# A helical minibinder against a winged helix DNA-binding protein

The starting design is a 63-residue minibinder with three helices, modelled against a largely helical surface of its target, a winged helix DNA-binding protein.

Target sequence: MATDTSDAVDNLEKELVTLARRLRGLQRTLSDEAHPDLEPAQYALLNHVEELAPVRMADLVAALEVDKGPVSRACARLEEEGLLKRAADKSDARATLLTLTAAGKRKLTAARKKRHKVIEDLLKDWSPAQVKTFATQVSKFNKLAD

Starting design: MSFRLFKKIVKILLEIIERLMEKGDPSMDGFTPEDRKEFKKMIEFFKKGNSFDAASYFYYFFN

Predicted structure:
Amino acid sequence: MATDTSDAVDNLEKELVTLARRLRGLQRTLSDEAHPDLEPAQYALLNHVEELAPVRMADLVAALEVDKGPVSRACARLEEEGLLKRAADKSDARATLLTLTAAGKRKLTAARKKRHKVIEDLLKDWSPAQVKTFATQVSKFNKLAD
Amino acid sequence: MSFRLFKKIVKILLEIIERLMEKGDPSMDGFTPEDRKEFKKMIEFFKKGNSFDAASYFYYFFN
């Protein structure tokens, strides 16, 4: 029993590694010169700003529990591209508030639709029942997480 | 899923990948040179404390 579970976990680890490789490879091939994809950090930042906006940089960094530098650089790049904007916080002139521009919201929505299509295509040979079973197991795994 | 928890999961995954690459495990035979370069970059980000950039590589498909 315990040995059988250990073997199953070892196989799961290797399958998760393969999945990670395939998803990264797929994301690299999704670039479209006419409609460039968001870089990984840009997508993550837009997603969190959409959830938290209007949000101070310090509060965003605290919520993500990361170093400020990488977040600040991603924000600056997104602002330069017109996807994110800053305004002075009226309650504290030394702070700025981050929000998405209309273009940023549209870009994020488009990225999510593209992801959905990629997942659909990846699973095209699966039955609906197989997809539902997979989602159920992932849900169980997510509930074990903190 | 919180970003904190997501980072922990990605860290564990990258530790597994690093070990498999170091020992030349057959499960890594499907990794192209570009795959290996990118995963090494993610591992370096984590080791230097840049968990934001490292974890962001996987954020899109899971969030």

The binder's helix 1 runs from target L64 and E65 toward target V17. Helix 2 presents acidic side chains to target R21, R24 and R28, while helix 3 lays aromatic rings across the surface between target L23 and V71. All structures and outcomes here are computed predictions, not measurements.

## The first helix and the loops

Round 1 makes the replacement G30D in a binder loop, where the glycine backbone hydrogen-bonds to target R21. The predicted consequence is strengthened binding, and this variant becomes the incumbent, the best design so far and the basis for further changes. D30 only grazes R21. An acid may suit this arginine-rich neighbourhood, but the direct contacts do not explain the gain.

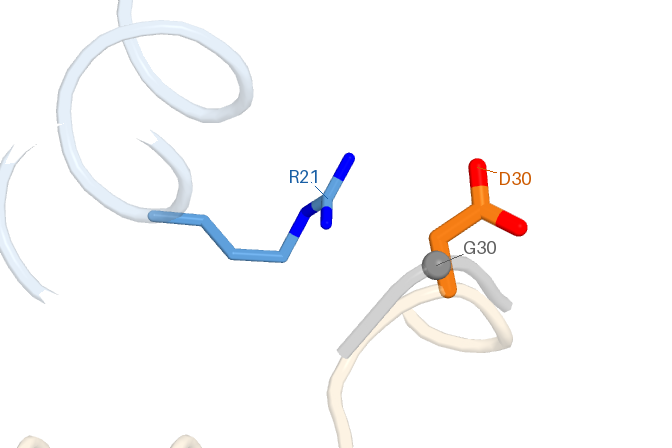
G30D beside target R21, with the old side chain gray, the new one orange and target residues blue. In every panel, a dashed line is a polar contact in that particular model; the description keeps to bonds found in a majority of the models.

Round 2 pairs K7E with D30N. Binder K7 hydrogen-bonds to the backbone of target L64 and E65 and rests on V66, while D30 brushes target R21. Binding-wise, the variant is predicted to be badly impaired, and it is dropped. N30 settles against R21, but E7 scarcely reaches the target. Glutamate cannot donate lysine's hydrogen bonds and may repel E65, although either replacement could contribute.

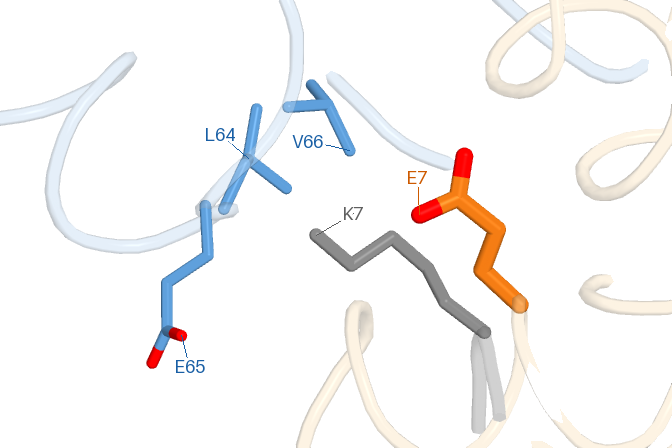
K7E with target L64, E65 and V66.

Round 3 tries I17V and N63S. Binder I17 lies against target V17, and the N63 backbone hydrogen-bonds to target Y43 and R115. The binder bearing both is expected to stick better than the incumbent, so both are kept. The valine preserves its contact, while S63 only skims R115. Binder I16 now meets target V17, F62 reaches target L19, and D25 forms a salt bridge with target K14, suggesting a favourable resettling that neither change can claim alone.

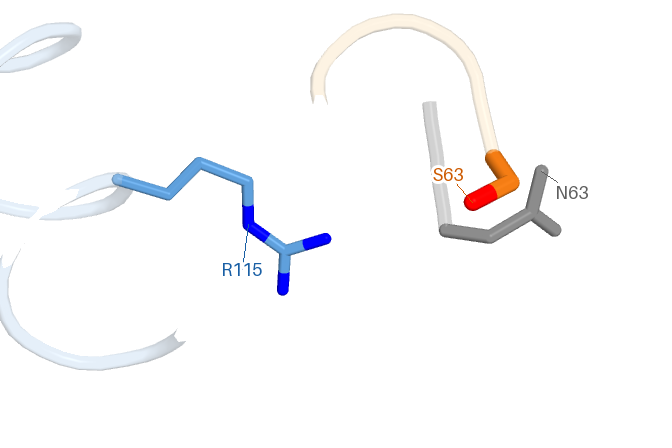
N63S near target R115.

Round 4 introduces L13Y and F52W. Binder L13 touches target L16, V17 and A20, and F52 sits among target A41, A44, L45, L64, V66, P70 and V71. The computed consequence is greatly weakened binding, and the incumbent stands. No reliable pose emerges, perhaps because one or both larger rings overfill their nonpolar sites.

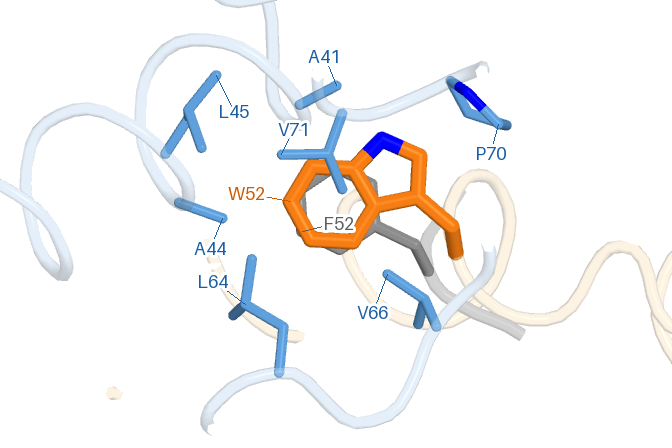
F52W among target A41, A44, L45, L64, V66, P70 and V71.

Round 5 tests D25Q, at the loop aspartate paired with target K14. In the model, binding is impaired, so D25 stays. Glutamine finds no lasting partner, and losing the charge pair probably outweighs a new salt bridge between binder D30 and target R21.

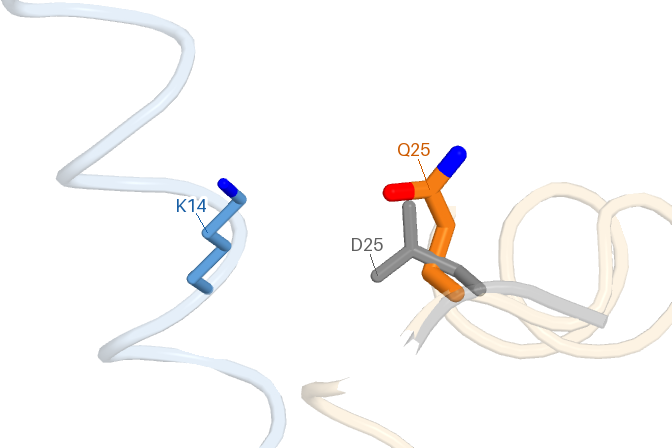
D25Q near target K14.

## Around the target's arginines

Round 6 combines F31I, E34D and F58M. Binder F31 covers target V17 and R21, E34 leans on target R28, and F58 lies over target A20 and R24. This binder is predicted to stick far worse than the incumbent and is set aside. Its placement is too uncertain to show which change matters.

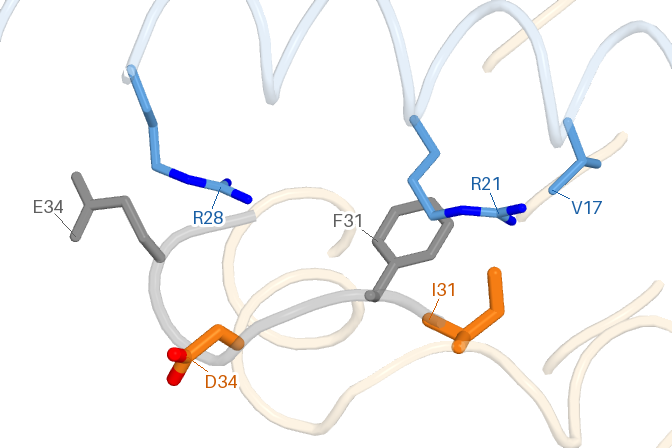
F31I and E34D with target V17, R21 and R28.

Round 7 couples E34D with Y57L. Binder E34 touches target R28, while Y57 rests on target R24 and hydrogen-bonds to it through its own backbone. The predicted result is much weaker binding, and neither is kept. D34 has no stable contact, and L57 touches target R24 and P40 without that hydrogen bond. Binder F39 also leaves R24, so the shorter side chains may support this region less well.

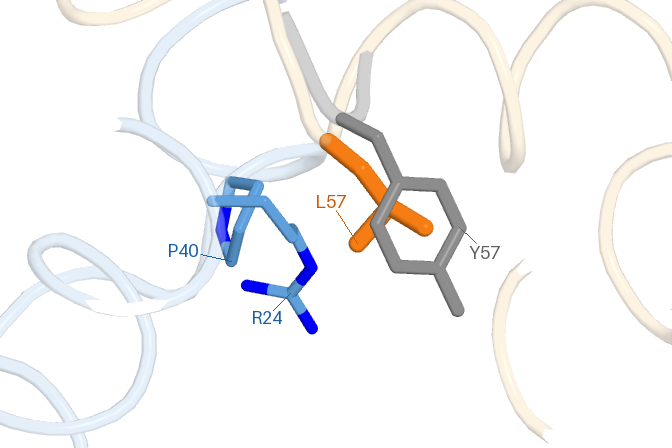
Y57L with target R24 and P40.

Round 8 makes D35E, at an aspartate that lies against target R21 and forms a salt bridge with R28. Binding-wise, the modelled variant is impaired, and the incumbent holds. E35 bridges to both arginines, while binder L13 loses target V17 and A20. An added salt bridge evidently guarantees nothing, and the contacts give no clear cause for the decline.

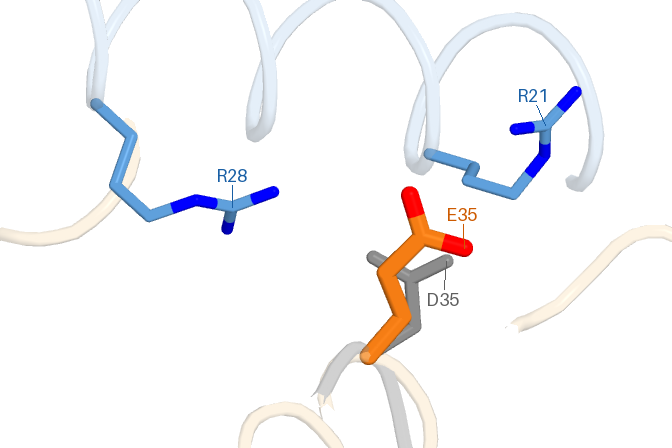
D35E with target R21 and R28.

Round 9 tries D35E alongside F31W and F61V. Binder D35 engages target R21 and R28, F31 covers target V17 and R21, and F61 touches target L23, L26, Q27, R115 and V118. The binder bearing all three is predicted to stick better and becomes the incumbent. W31 keeps the old ring's partners, E35 pairs with R21 alone, and V61 nestles against L26 and Q27 while its backbone hydrogen-bonds to Q27 and R115. The smaller valine may let the helix 3 backbone approach Q27. Since D35E alone is unfavourable, the gain presumably depends on one or both companions.

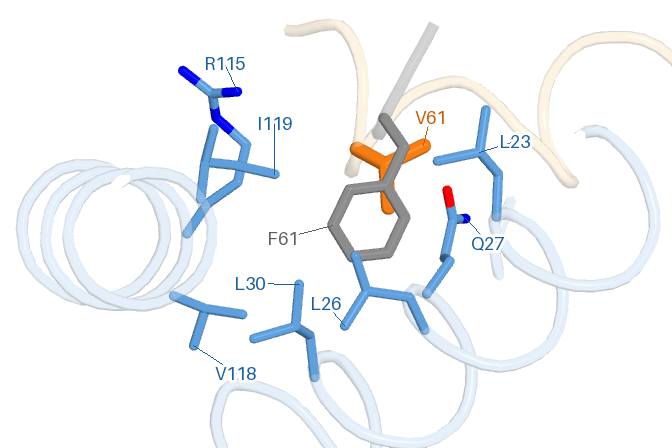
F61V with target L23, L26, Q27, R115 and neighbouring residues.

## The hydrophobic pocket and its rim

Round 10 brings L5A, E35R and F52L. Binder L5 touches target N142, A145 and D146, E35 pairs with target R21, and F52 fills the pocket around target L64 and V71. The computed consequence is severely weakened binding, so the variant is discarded. There is no dependable pose, but both lost nonpolar bulk and an arginine facing arginines are plausible costs.

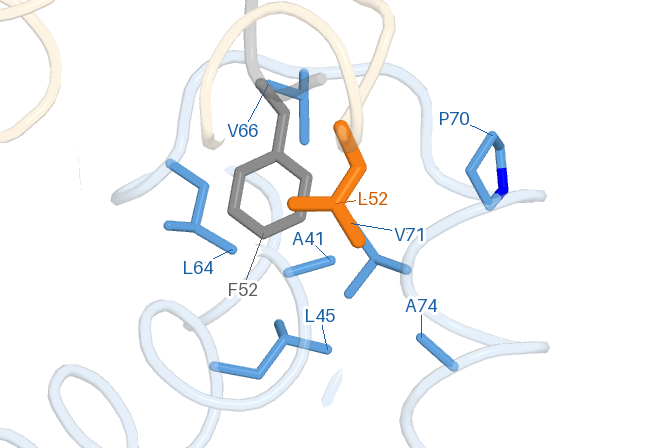
F52L among target A41, L45, L64, V66, P70, V71 and A74.

Round 11 combines L5V, D25Q and Y59R. Binder L5 lies by target A145, and D25 now only brushes target K14. Y59 contacts target Y43, A44, N47 and H48, with its backbone bonded to Q27. Predicted binding is heavily impaired, and nothing carries forward. The variant cannot be placed reliably; exchanging a broad ring for a flexible charge is one possible cause.

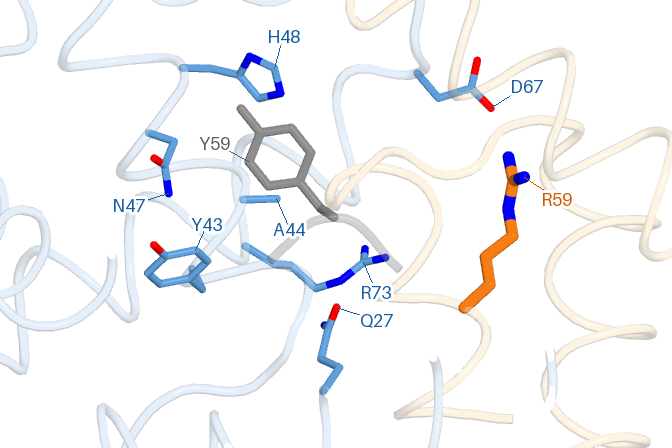
Y59R laid onto the earlier design's pose, near target Q27, Y43, A44, N47 and H48.

Round 12 pairs R19K with F52E. Binder R19 forms a salt bridge with target E13, and F52 occupies its pocket. This binder is expected to stick far worse than the incumbent, which remains. Its pose is unresolved. Lysine preserves the positive charge, so I suspect mainly the cost of burying a carboxylate.

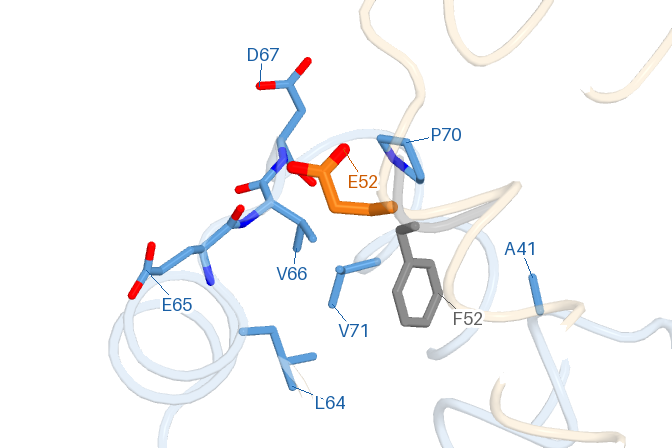
F52E laid onto the earlier design's pose, near target A41, L64, V66, P70 and V71.

Round 13 tests F3S, where the binder's ring lies on target H48 and L64 at the pocket's rim. The predicted consequence is sharply weakened binding, and F3 stays. Serine only grazes target H48, A63 and L64, and binder F52 loses target V71. The F3 ring probably both covers the rim and steadies its neighbour in the pocket.

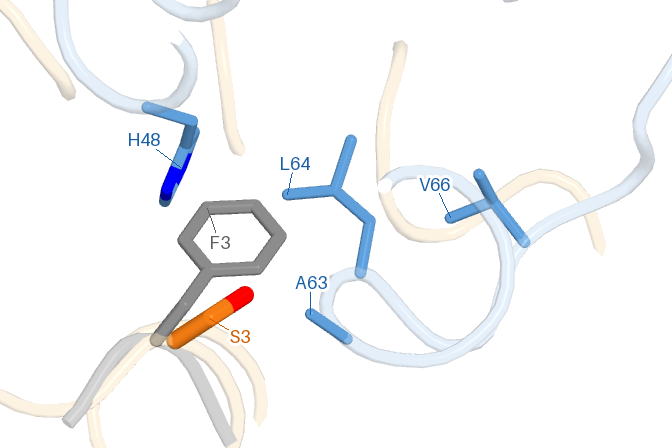
F3S with target H48, A63, L64 and V66.

## Along the target helix from K14 to S31

Round 14 makes L20A and W31F. Binder L20 touches target K14 and V17, and W31 covers target V17 and R21. Binding-wise, the variant is computed to be impaired, and it is not retained. F31 holds the same partners, but A20 hardly reaches target V17, which also loses binder I16 and M28 while gaining S27. Thinner hydrophobic cover from either replacement is a likely reason.

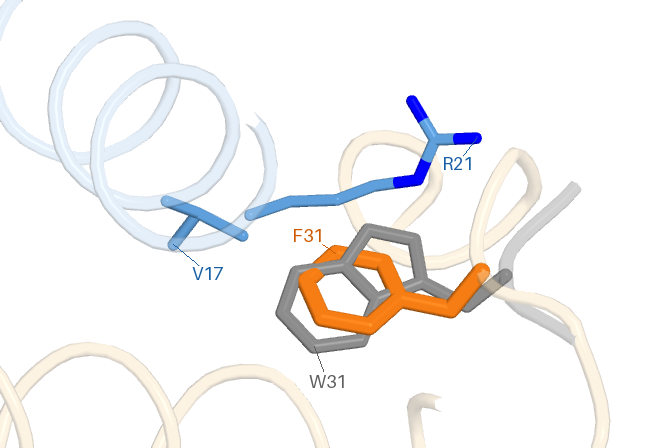
W31F with target V17 and R21.

Round 15 tries Y60M. The binder's tyrosine contacts target Q27, L30, S31, H35, Y43, A111 and R115, and hydrogen-bonds to the A111 backbone. The binder bearing Y60M is predicted to stick far worse, so Y60 remains. Methionine makes backbone hydrogen bonds to Q27 and R115 but gives up S31, H35 and the bond to A111. The site seems to want both the ring's breadth and its hydroxyl.

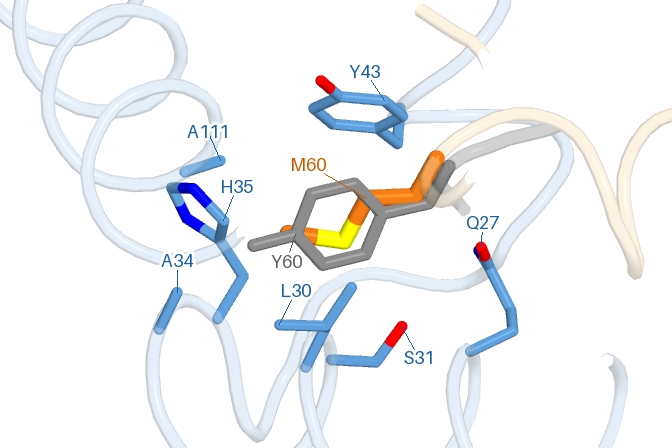
Y60M among target Q27, L30, S31, A34, H35, Y43 and A111.

## The face of the third helix

Round 16 combines F3Y, F52S and Y57W. Binder F3 lies on target H48 and L64, F52 fills the pocket, and Y57 rests on target R24, its backbone bonded to R24 and Q27. The modelled consequence is much weaker binding, and all three are dropped. Y3 and W57 retain their packing partners, but W57 lacks the backbone bonds and S52 makes no persistent contact. The vacated pocket is a likely contributor.

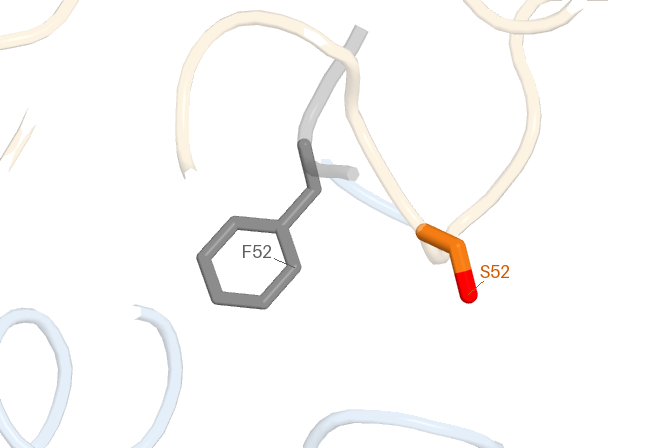
The F52S site, with the old binder laid onto the new pose.

Round 17 changes only the pocket phenylalanine, with F52T. Predicted binding is severely impaired, and the incumbent stands. Threonine hydrogen-bonds to the backbone of target L64 and touches V66, leaving the rest of the pocket unengaged. This isolates position 52 and suggests that a polar bond cannot repay the loss of a buried ring.

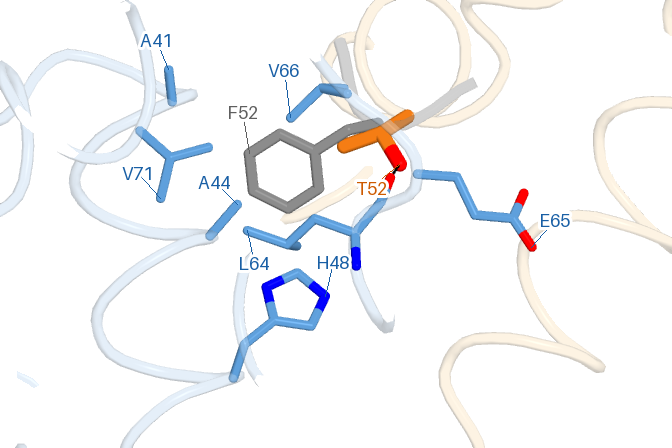
F52T with target A41, A44, L64, V66, V71 and neighbouring residues.

Round 18 introduces F58L, Y60R and S63W. Binder F58 touches target A20, L23 and R24, Y60 reaches from target Q27 to A111, and the S63 backbone bonds to target R115. This binder is expected to stick far worse than the incumbent and is set aside. L58 has no stable partner, R60 merely brushes target P40, and W63 skims target Q27 and R115. This end of the binder appears to disengage, though no single replacement can be blamed.

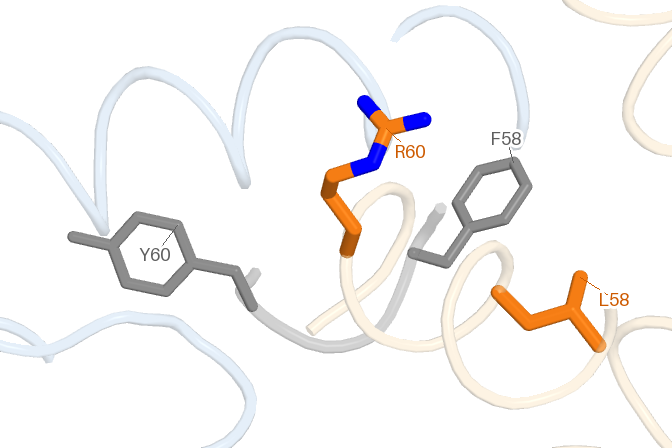
Y60R and F58L, with the old binder laid onto the new pose.

Round 19 makes D30Y, S56I and F58T. Binder D30 now has a salt bridge and a backbone hydrogen bond to target R21. S56 sits against target P40 and A41, its backbone bonded to Q27, and F58 covers target A20, L23 and R24. The predicted consequence is greatly weakened binding, and none is kept. Without a trustworthy pose, lost charge, crowding at position 56 and the missing ring all remain candidates.

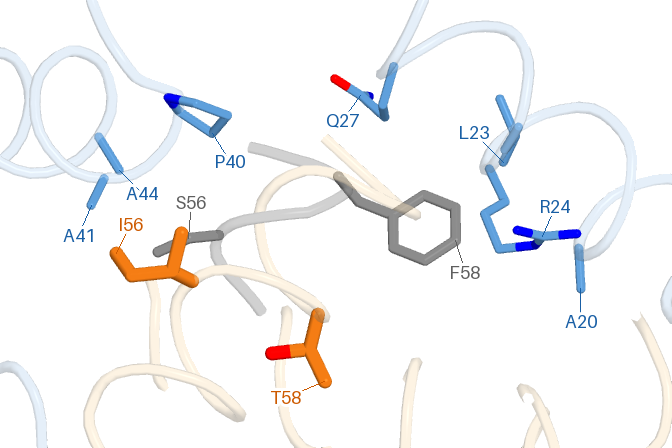
S56I and F58T with target A20, L23, R24, Q27, P40, A41 and A44.

## The whole interface

The best design is the round 9 incumbent, carrying I17V, G30D, F31W, D35E, F61V and N63S. It is predicted to bind far better than the start, with a confidently modelled interface.

Final design: MSFRLFKKIVKILLEIVERLMEKGDPSMDDWTPEERKEFKKMIEFFKKGNSFDAASYFYYVFS

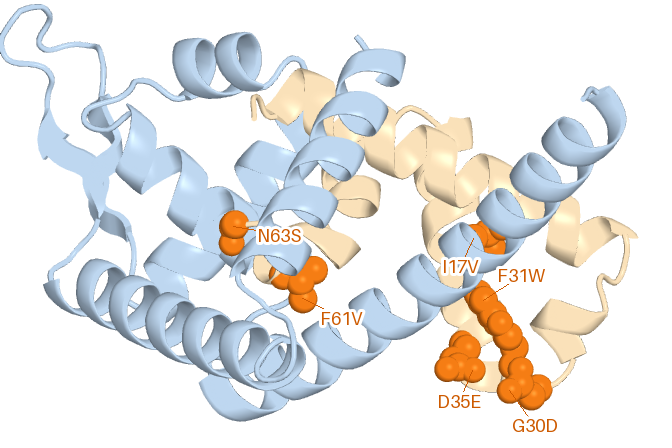
The final complex, with the target pale blue, the binder pale orange and side chains that differ from the start as orange spheres.

The predictions most clearly favour aromatic anchors on the binder: F52 in the pocket around target L64, V66 and V71, F3 on its rim, and Y60 reaching the backbone of target A111. A non-aromatic replacement at each is very costly by itself. Every variant altering F52 fares poorly, although only threonine is tested alone.

With less certainty, because the changes come in combinations, they favour keeping binder K7 beside the backbone of target L64 and E65, rings at positions 57 to 59, and bulky L20 and W31 over target V17. Compact residues at binder positions 56, 61 and 63 accompany backbone hydrogen bonds to target Q27 or R115.

Acids at binder positions 25 and 30 appear to suit target K14 and R21, whereas glutamate at 35 features in a gain only alongside other changes. The predictions argue against shrinking the anchors, putting polar or charged groups into the hydrophobic pocket, and assuming that an extra salt bridge improves the whole interface.